User: Which surface does this minibinder cover on its target, a STAS/SEC14 domain-containing protein from Methylococcaceae?

Target: MSAKIISTTDGIVTIKITGLFTYPDQLALQNATIDLIPQQGKISVLSIYEDFQGWSKDDRWEDVSFQEKSDPYIKKMAIVGEEKWRELALMSVGAGFRGFPVAYFQTAELDKAKAWLMSE

Starting binder: MKKKKLKKEIKEILAEMRELYKEMVAIAEDIKKNPKKNPKAVKKSKKKIKKKYRKLKKLFAKLLEVMDELEKEDN

Predicted starting complex, target first:
């Protein structure tokens, strides 16, 4: 499992994705996130790419059914990673079209990402 | 030769994804520019964005397939 929730404090669900992100990893994160929403109400999401190598091939990446369920409960989303993944990551998550702000930060900007997620 | 074809296909898929994304941005900005919008027109525009996003996600899945194919050719 190359993706883990590493913190759920302060209304921020922090996810670390290491290496290759697989669709089974996505399913595990989706299931864990939906379980947290009743406990915390609206959540913010911080996704940290560590030694990120992209996404594994899988036809199921076209499925958007879970995000349609979860989006009403998301305040903000930040992604932290290398510049080379910015464009593809933002397009794949639908930045600008999810009903909440999405921002991409470089690996050295983790503190900026956390501050941005706490801001109104 | 096969590697060149796969690299060309990757470029073409990315270009199509970028065009879709630009179209979605344009629709979203049109919604924002009309603060007294017809609710039915806004709903139609949001539905168009959703349809385009589903198409973009299909292209994303295809992109990953072609990239995997290219990686296998390097081995």
């Amino acid at each position: 499992m190359s993706a883990k929730i590493i913190s759920t404090t302060d209304g921020i669900v922090t996810i670390k994705i290491t290496g290759l992100f697989t669709y089974p990893d996505q399913l595990a994160l989706q299931n864990a996130t939906i379980d947290l929403i009743p406990q915390q109400g609206k959540i913010s999401v911080l996704s940290i790419y560590e030694d990120f190598q992209g996404w594994s091939k899988d036809d199921r990446w076209e499925d958007v059914s879970f995000q349609e369920k979860s989006d009403p409960y998301i305040k903000k989303m930040a992604i932290v990673g290398e510049e080379k993944w910015r464009e593809l990551a933002l397009m794949s998550v639908g930045a600008g079209f999810r009903g909440f702000p999405v921002a991409y930060f470089q690996t050295a900007e983790l503190d900026k990402a956390k501050a941005w997620l706490m801001s109104e | 030769m096969k590697k060149k074809k796969l690299k060309k296909e990757i470029k073409e898929i990315l270009a199509e994804m970028r065009e879709l994304y630009k179209e979605m941005v344009a629709i979203a900005e049109d919604i924002k520019k009309n603060p007294k919008k017809n609710p039915k027109a806004v709903k139609k525009s949001k539905k168009k964005i959703k349809k385009k996003y589903r198409k973009l996600k299909k292209l994303f899945a295809k992109l990953l397939e072609v990239m995997d194919e290219l990686e296998k050719e390097d081995n």

Reply: Its two helices cover a hydrophobic patch that includes target Trp55, Trp61, Val64, Leu88, Met91 and Phe97, bordered by charged residues. All structures and outcomes here come from a model's predictions, not from experiments.

User: Each round builds on the best binder so far, the reference. What does Lys33 to Glu do?

Reply: Binder Lys33, in the first helix, has no lasting contact with the target. Predicted binding is unchanged. Glu makes none either, which probably explains why reversing the charge is tolerated.

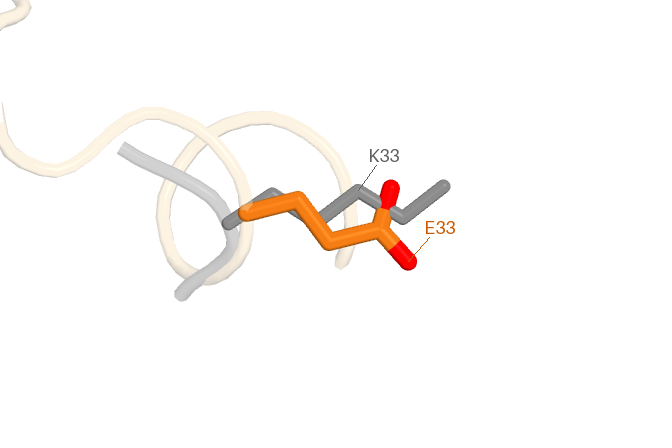
Binder Lys33 to Glu, with the old side chain gray and the new one orange; target residues, blue when shown, are out of range. Only one of the repeated predictions is pictured each time, with dashes for its possible hydrogen bonds; some don't hold up in repeat predictions, and the text doesn't count them.

User: And Tyr21 to His?

Reply: This first-helix Tyr rests against target Met91 and Phe97 and hydrogen-bonds to the backbone of target Ala95. The replacement is a predicted gain and becomes the reference. His keeps those interactions, while binder Tyr53 trades some hydrogen bonds for contact with target Phe97. The smaller ring may let its neighbours settle more favorably.

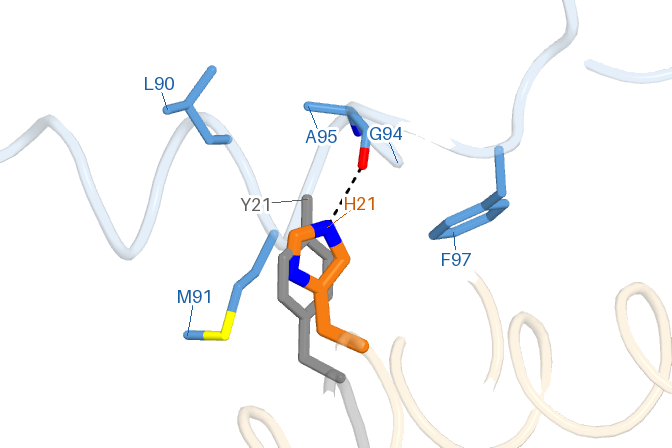
Binder Tyr21 to His beside target Met91, Ala95 and Phe97.

User: What about Arg54 to Lys?

Reply: Binder Arg54, in the second helix, only grazes target Val64 and Glu68. Expected affinity stays level. Lys lies against Val64 and keeps the positive charge, so the two seem interchangeable.

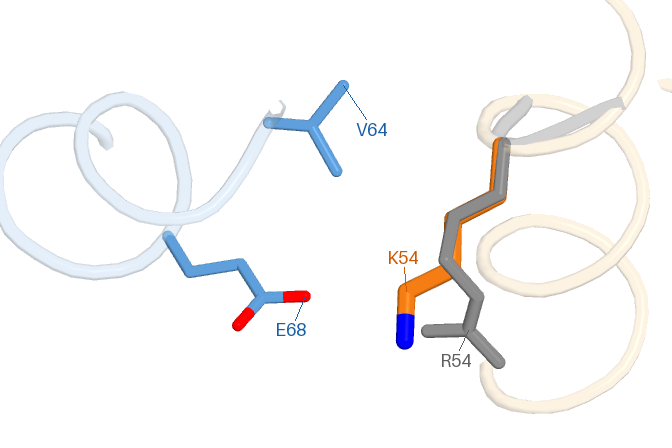
Binder Arg54 to Lys near target Val64 and Glu68.

User: Phe60 to Gln together with Asp68 to Glu?

Reply: In the second helix, Phe60 nestles among target Trp55, Trp61, Leu88 and Ser92, and Asp68 forms a salt bridge with target Lys57. The model sees little difference. Gln keeps the Trp55 contact and hydrogen-bonds to Ser92, perhaps offsetting lost packing, while Glu preserves the bridge.

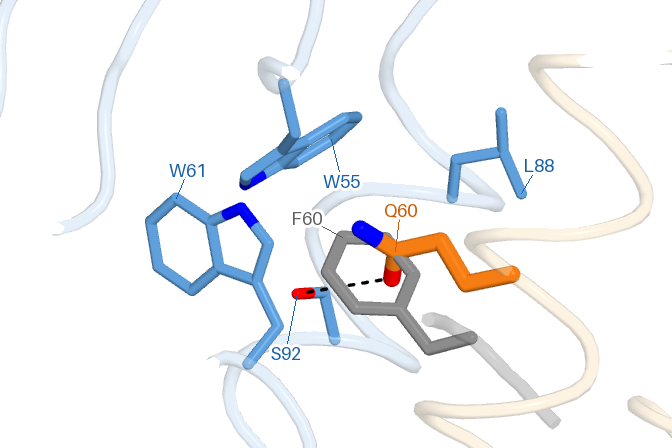
Binder Phe60 to Gln among target Trp55, Trp61, Leu88 and Ser92.

User: How does Lys62 to Arg fare?

Reply: This second-helix Lys does not engage the target. The round is neutral for predicted binding, presumably because Arg also stays clear.

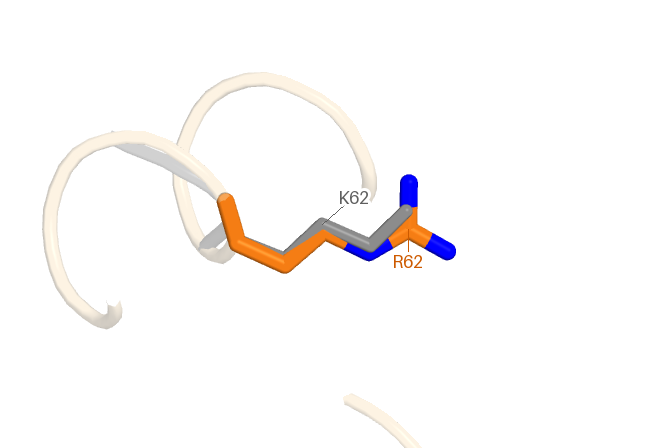
Binder Lys62 to Arg, with no target residue nearby.

User: Lys57 to Met with Leu63 to Thr?

Reply: Both sit in the second helix. Binder Lys57 touches target Glu62 and Val64 and hydrogen-bonds to target Ser92; binder Leu63 meets target Leu88. Computed binding holds steady, so neither replacement is kept. Met lies against target Trp61, Glu62, Val64 and Ser92, while Thr loses Leu88. The effects may cancel, or both may be small.

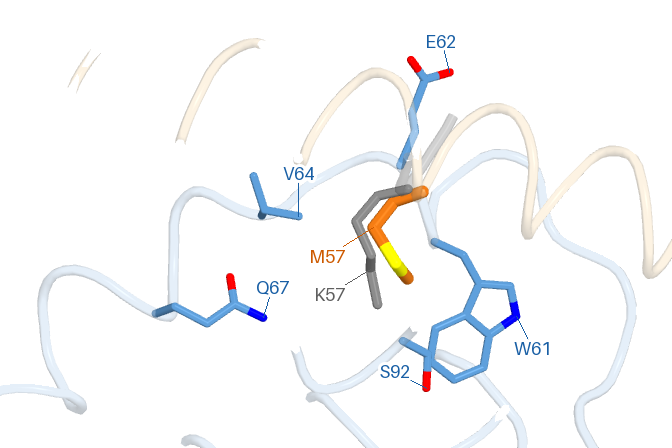
Binder Lys57 to Met beside target Trp61, Glu62, Val64 and Ser92.

User: What happens with Glu65 to Asn?

Reply: This second-helix Glu touches target Lys57 and sits near the similarly charged target Asp59. No real change in affinity is expected. Asn hydrogen-bonds to Asp59, which looks favorable, so the contacts leave the result unexplained.

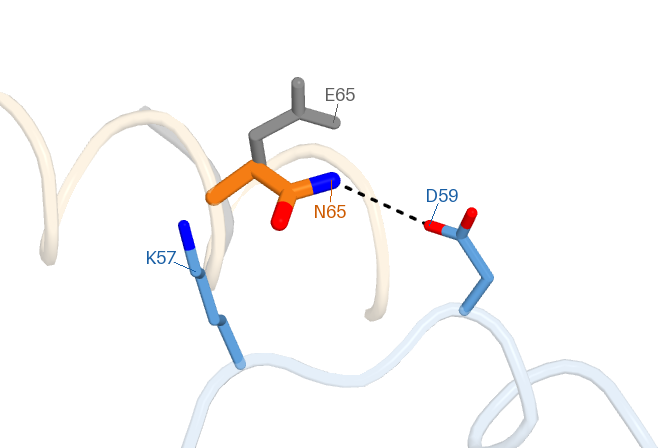
Binder Glu65 to Asn near target Lys57 and Asp59.

User: And Lys50 to Leu with Lys57 to Met?

Reply: Binder Lys50, in the second helix, makes a salt bridge with target Glu68, while binder Lys57 still meets target Glu62, Val64 and Ser92. This design is more likely to bind, by the model, and both replacements join His21 in the reference. Leu rests on Glu68 without the bridge, and Met again reaches target Trp61. Nonpolar packing may suit this stretch, but neither replacement appears alone, so the credit cannot be divided.

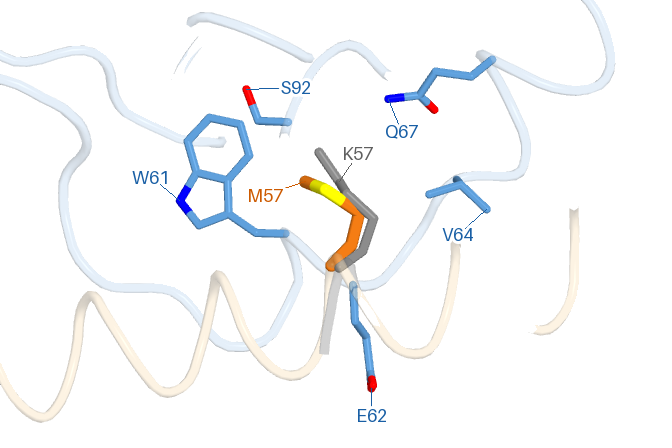
Binder Lys57 to Met with target Trp61, Glu62, Val64 and Ser92.

User: Met17 to Ser plus Arg54 to Tyr?

Reply: Binder Met17, in the first helix, leans on target Met91, and binder Arg54 now skims target Glu62 and Val64. The result is a large predicted loss. Tyr contacts Val64, but Ser hardly reaches Met91, and binder Arg18 loses that contact too. Uncovering Met91 is a plausible cause, though the bulky Tyr could contribute.

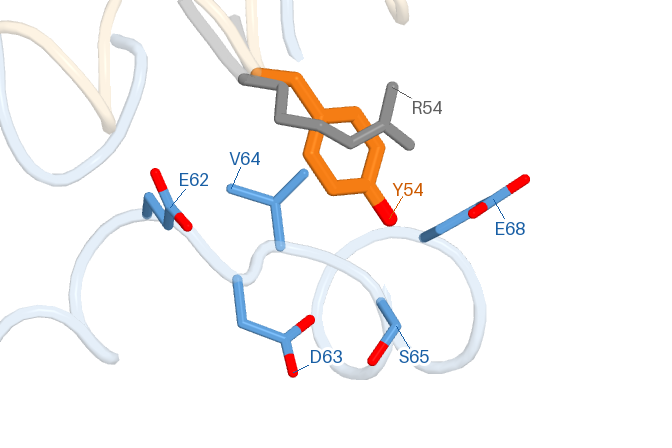
Binder Arg54 to Tyr near target Glu62, Val64 and Glu68.

User: What about His21 to Phe with Tyr53 to Arg?

Reply: Binder His21 touches target Met91 and Phe97 and bonds to the target's Ala95 backbone. Tyr53, in the second helix, spans target Val64, Gln67, Gly94, Phe97 and Arg98 and bonds to the Ser92 backbone. The pair is expected to reduce affinity. Phe keeps the packing but cannot make the hydrogen bond. Arg bonds to target Gln67 and Val93, yet gives up the ring's packing and brings positive charge near Arg98. Either replacement could be responsible.

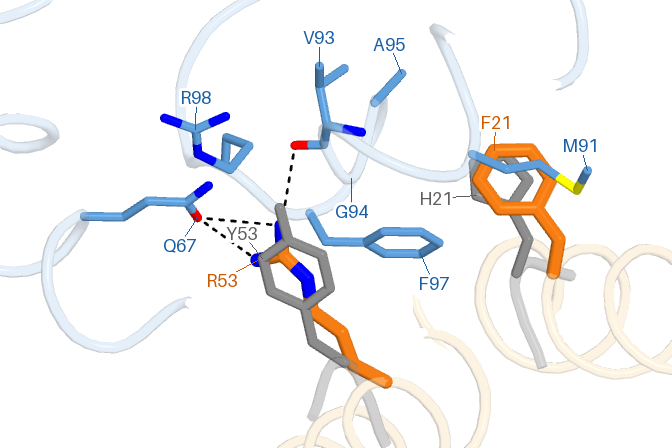
Binder Tyr53 to Arg and His21 to Phe among target Gln67, Met91, Ala95, Phe97 and Arg98.

User: Arg18 to Met with Val25 to Leu?

Reply: In the first helix, Arg18 touches target Met91 and forms a salt bridge with target Glu87, while Val25 meets target Gly96. By the model, this design is far less likely to bind. The new side chains keep those neighbours, but the bridge disappears and binder Ala28 loses target Phe97. The missing charge, crowding by Leu, or both may be to blame.

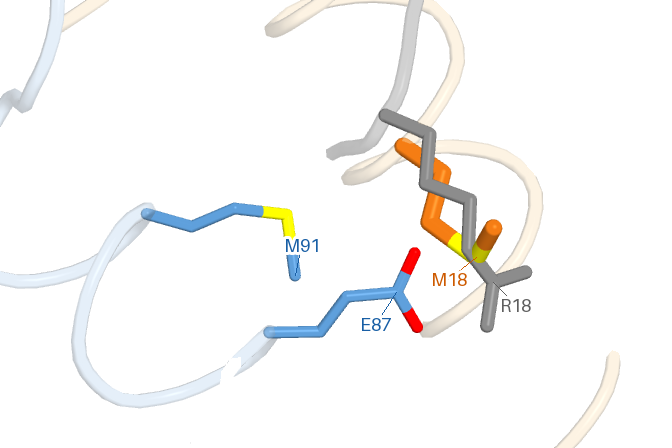
Binder Arg18 to Met beside target Glu87 and Met91.

User: How about Glu69 to Ala?

Reply: This Glu, late in the second helix, has no regular target partner. Predicted affinity is much the same. Ala finds no partner either, suggesting the position lies outside the interface.

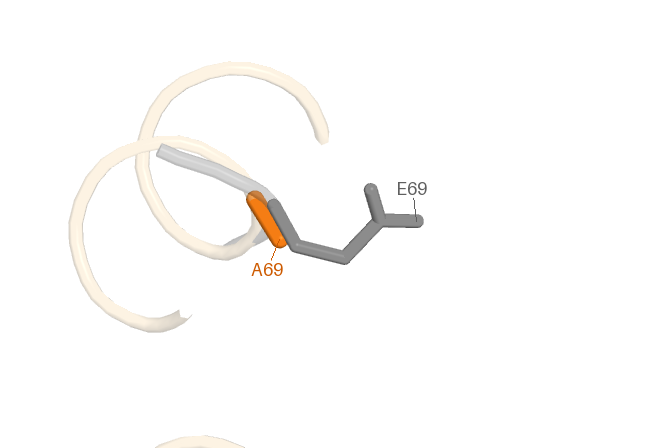
Binder Glu69 to Ala, with no target residue in range.

User: And Leu56 to Ile?

Reply: This second-helix Leu only brushes target Met91. The replacement is expected to reduce affinity sharply. Ile brushes Met91 too, and although binder Tyr53 loses target Arg98, the contacts do not explain so large a drop. Perhaps branching next to the backbone disturbs how the binder's helices fit together.

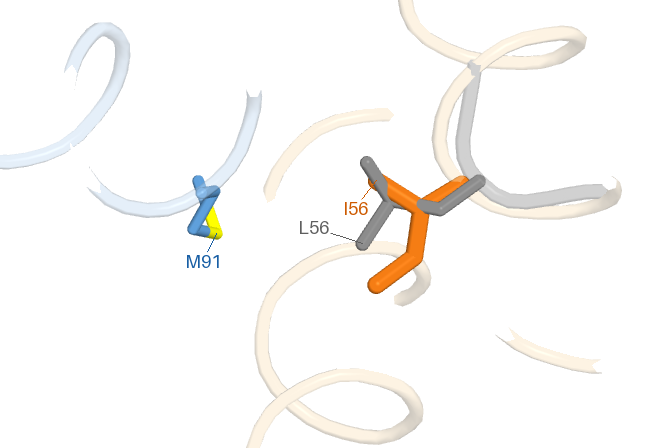
Binder Leu56 to Ile near target Met91.

User: What does Lys32 to Arg do?

Reply: This first-helix Lys makes no persistent target contact. There is neither a predicted gain nor a loss. Arg hydrogen-bonds to the backbone of target Gly96, possibly too exposed to water to add much. Binder Tyr53 again loses target Arg98, so that contact seems dispensable.

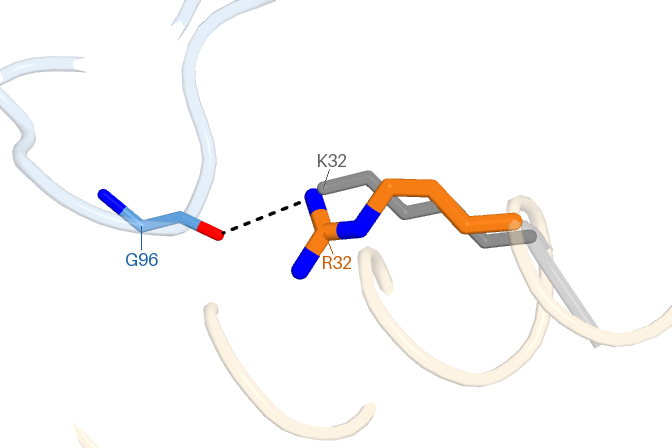
Binder Lys32 to Arg beside target Gly96.

User: And Lys2 to Thr combined with Lys32 to Arg?

Reply: Neither Lys2, in the binder's opening loop, nor Lys32 holds on to the target. Modelled binding again stays level. Arg repeats its bond to target Gly96, while Thr makes no contact and apparently adds nothing.

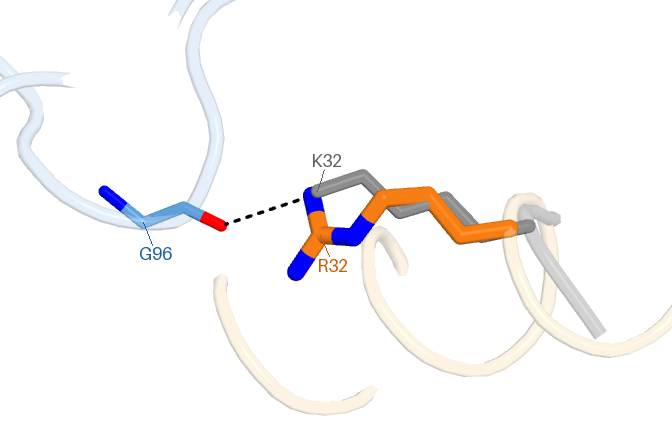
Binder Lys32 to Arg with target Gly96.

User: What about Met17 to Gln?

Reply: Binder Met17 sits against target Met91. This round gives a predicted loss. Gln still reaches Met91, but binder Arg18 no longer packs against target Glu87. A polar amide is probably a poorer partner for Met91, which also fits the round containing Ser17.

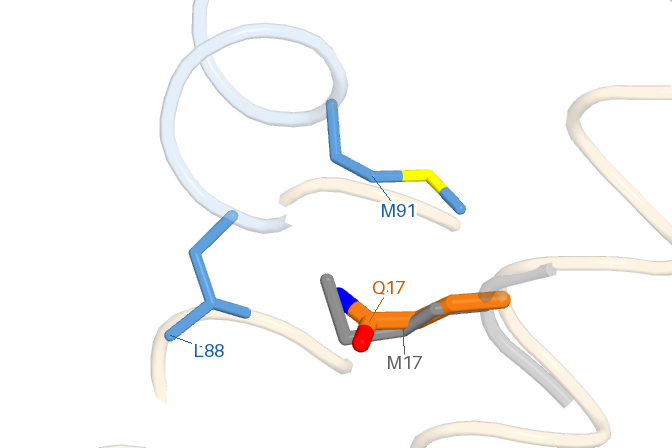
Binder Met17 to Gln near target Leu88 and Met91.

User: And Ala28 to Met?

Reply: This first-helix Ala touches target Phe97. The design is about as likely to bind as the reference, by the model. Met keeps Phe97 and adds target Gly96, so there seems to be room for bulk but little reward.

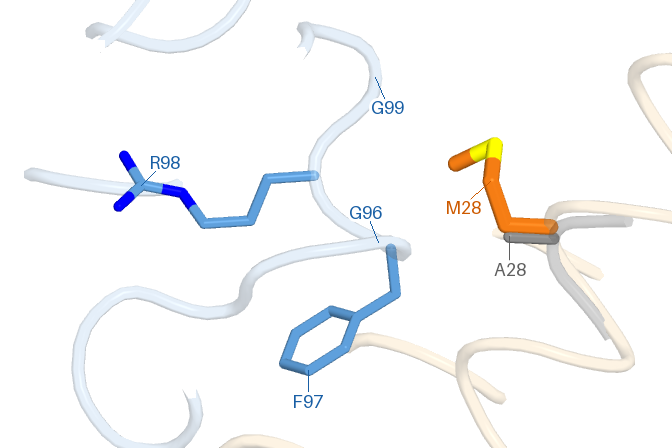
Binder Ala28 to Met beside target Gly96 and Phe97.

User: Which design comes out best overall?

Reply: The one carrying Tyr21 to His, Lys50 to Leu and Lys57 to Met. It shows a large predicted gain over the start, with a confidently modelled interface.

Final binder: MKKKKLKKEIKEILAEMRELHKEMVAIAEDIKKNPKKNPKAVKKSKKKILKKYRKLMKLFAKLLEVMDELEKEDN

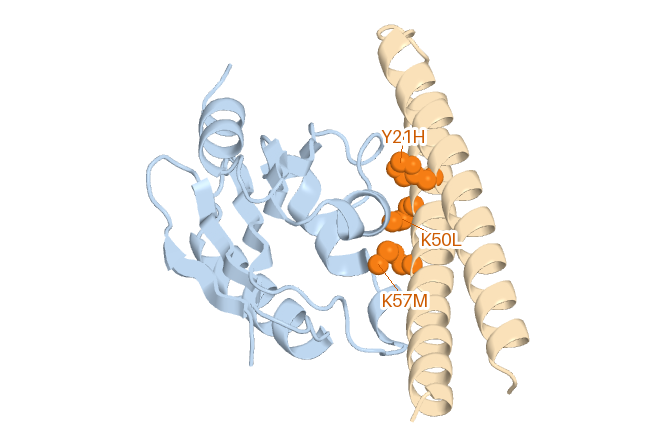
The final complex, with the target pale blue, the binder pale orange, and binder His21, Leu50 and Met57 as orange spheres.

User: So what does this target want from a binder?

Reply: On the binder's first helix, the predictions favor nonpolar Met17 against target Met91 and a compact, hydrogen-bonding ring, His21, by target Ala95 and Phe97. Paired replacements suggest, less directly, keeping positive Arg18 opposite target Glu87, along with aromatic Tyr53 and nonpolar Leu50 and Met57 on the second helix. Binder Phe60 and Leu64 cover the target's Trp55 and Trp61, although Gln60 is tolerated alongside Glu68.

The predictions argue against polar side chains at binder position 17 and Ile at 56, and against pairing Phe21 with Arg53 or Met18 with Leu25. Extra hydrogen bonds at the rim, from binder positions 32 or 65, bring no expected benefit.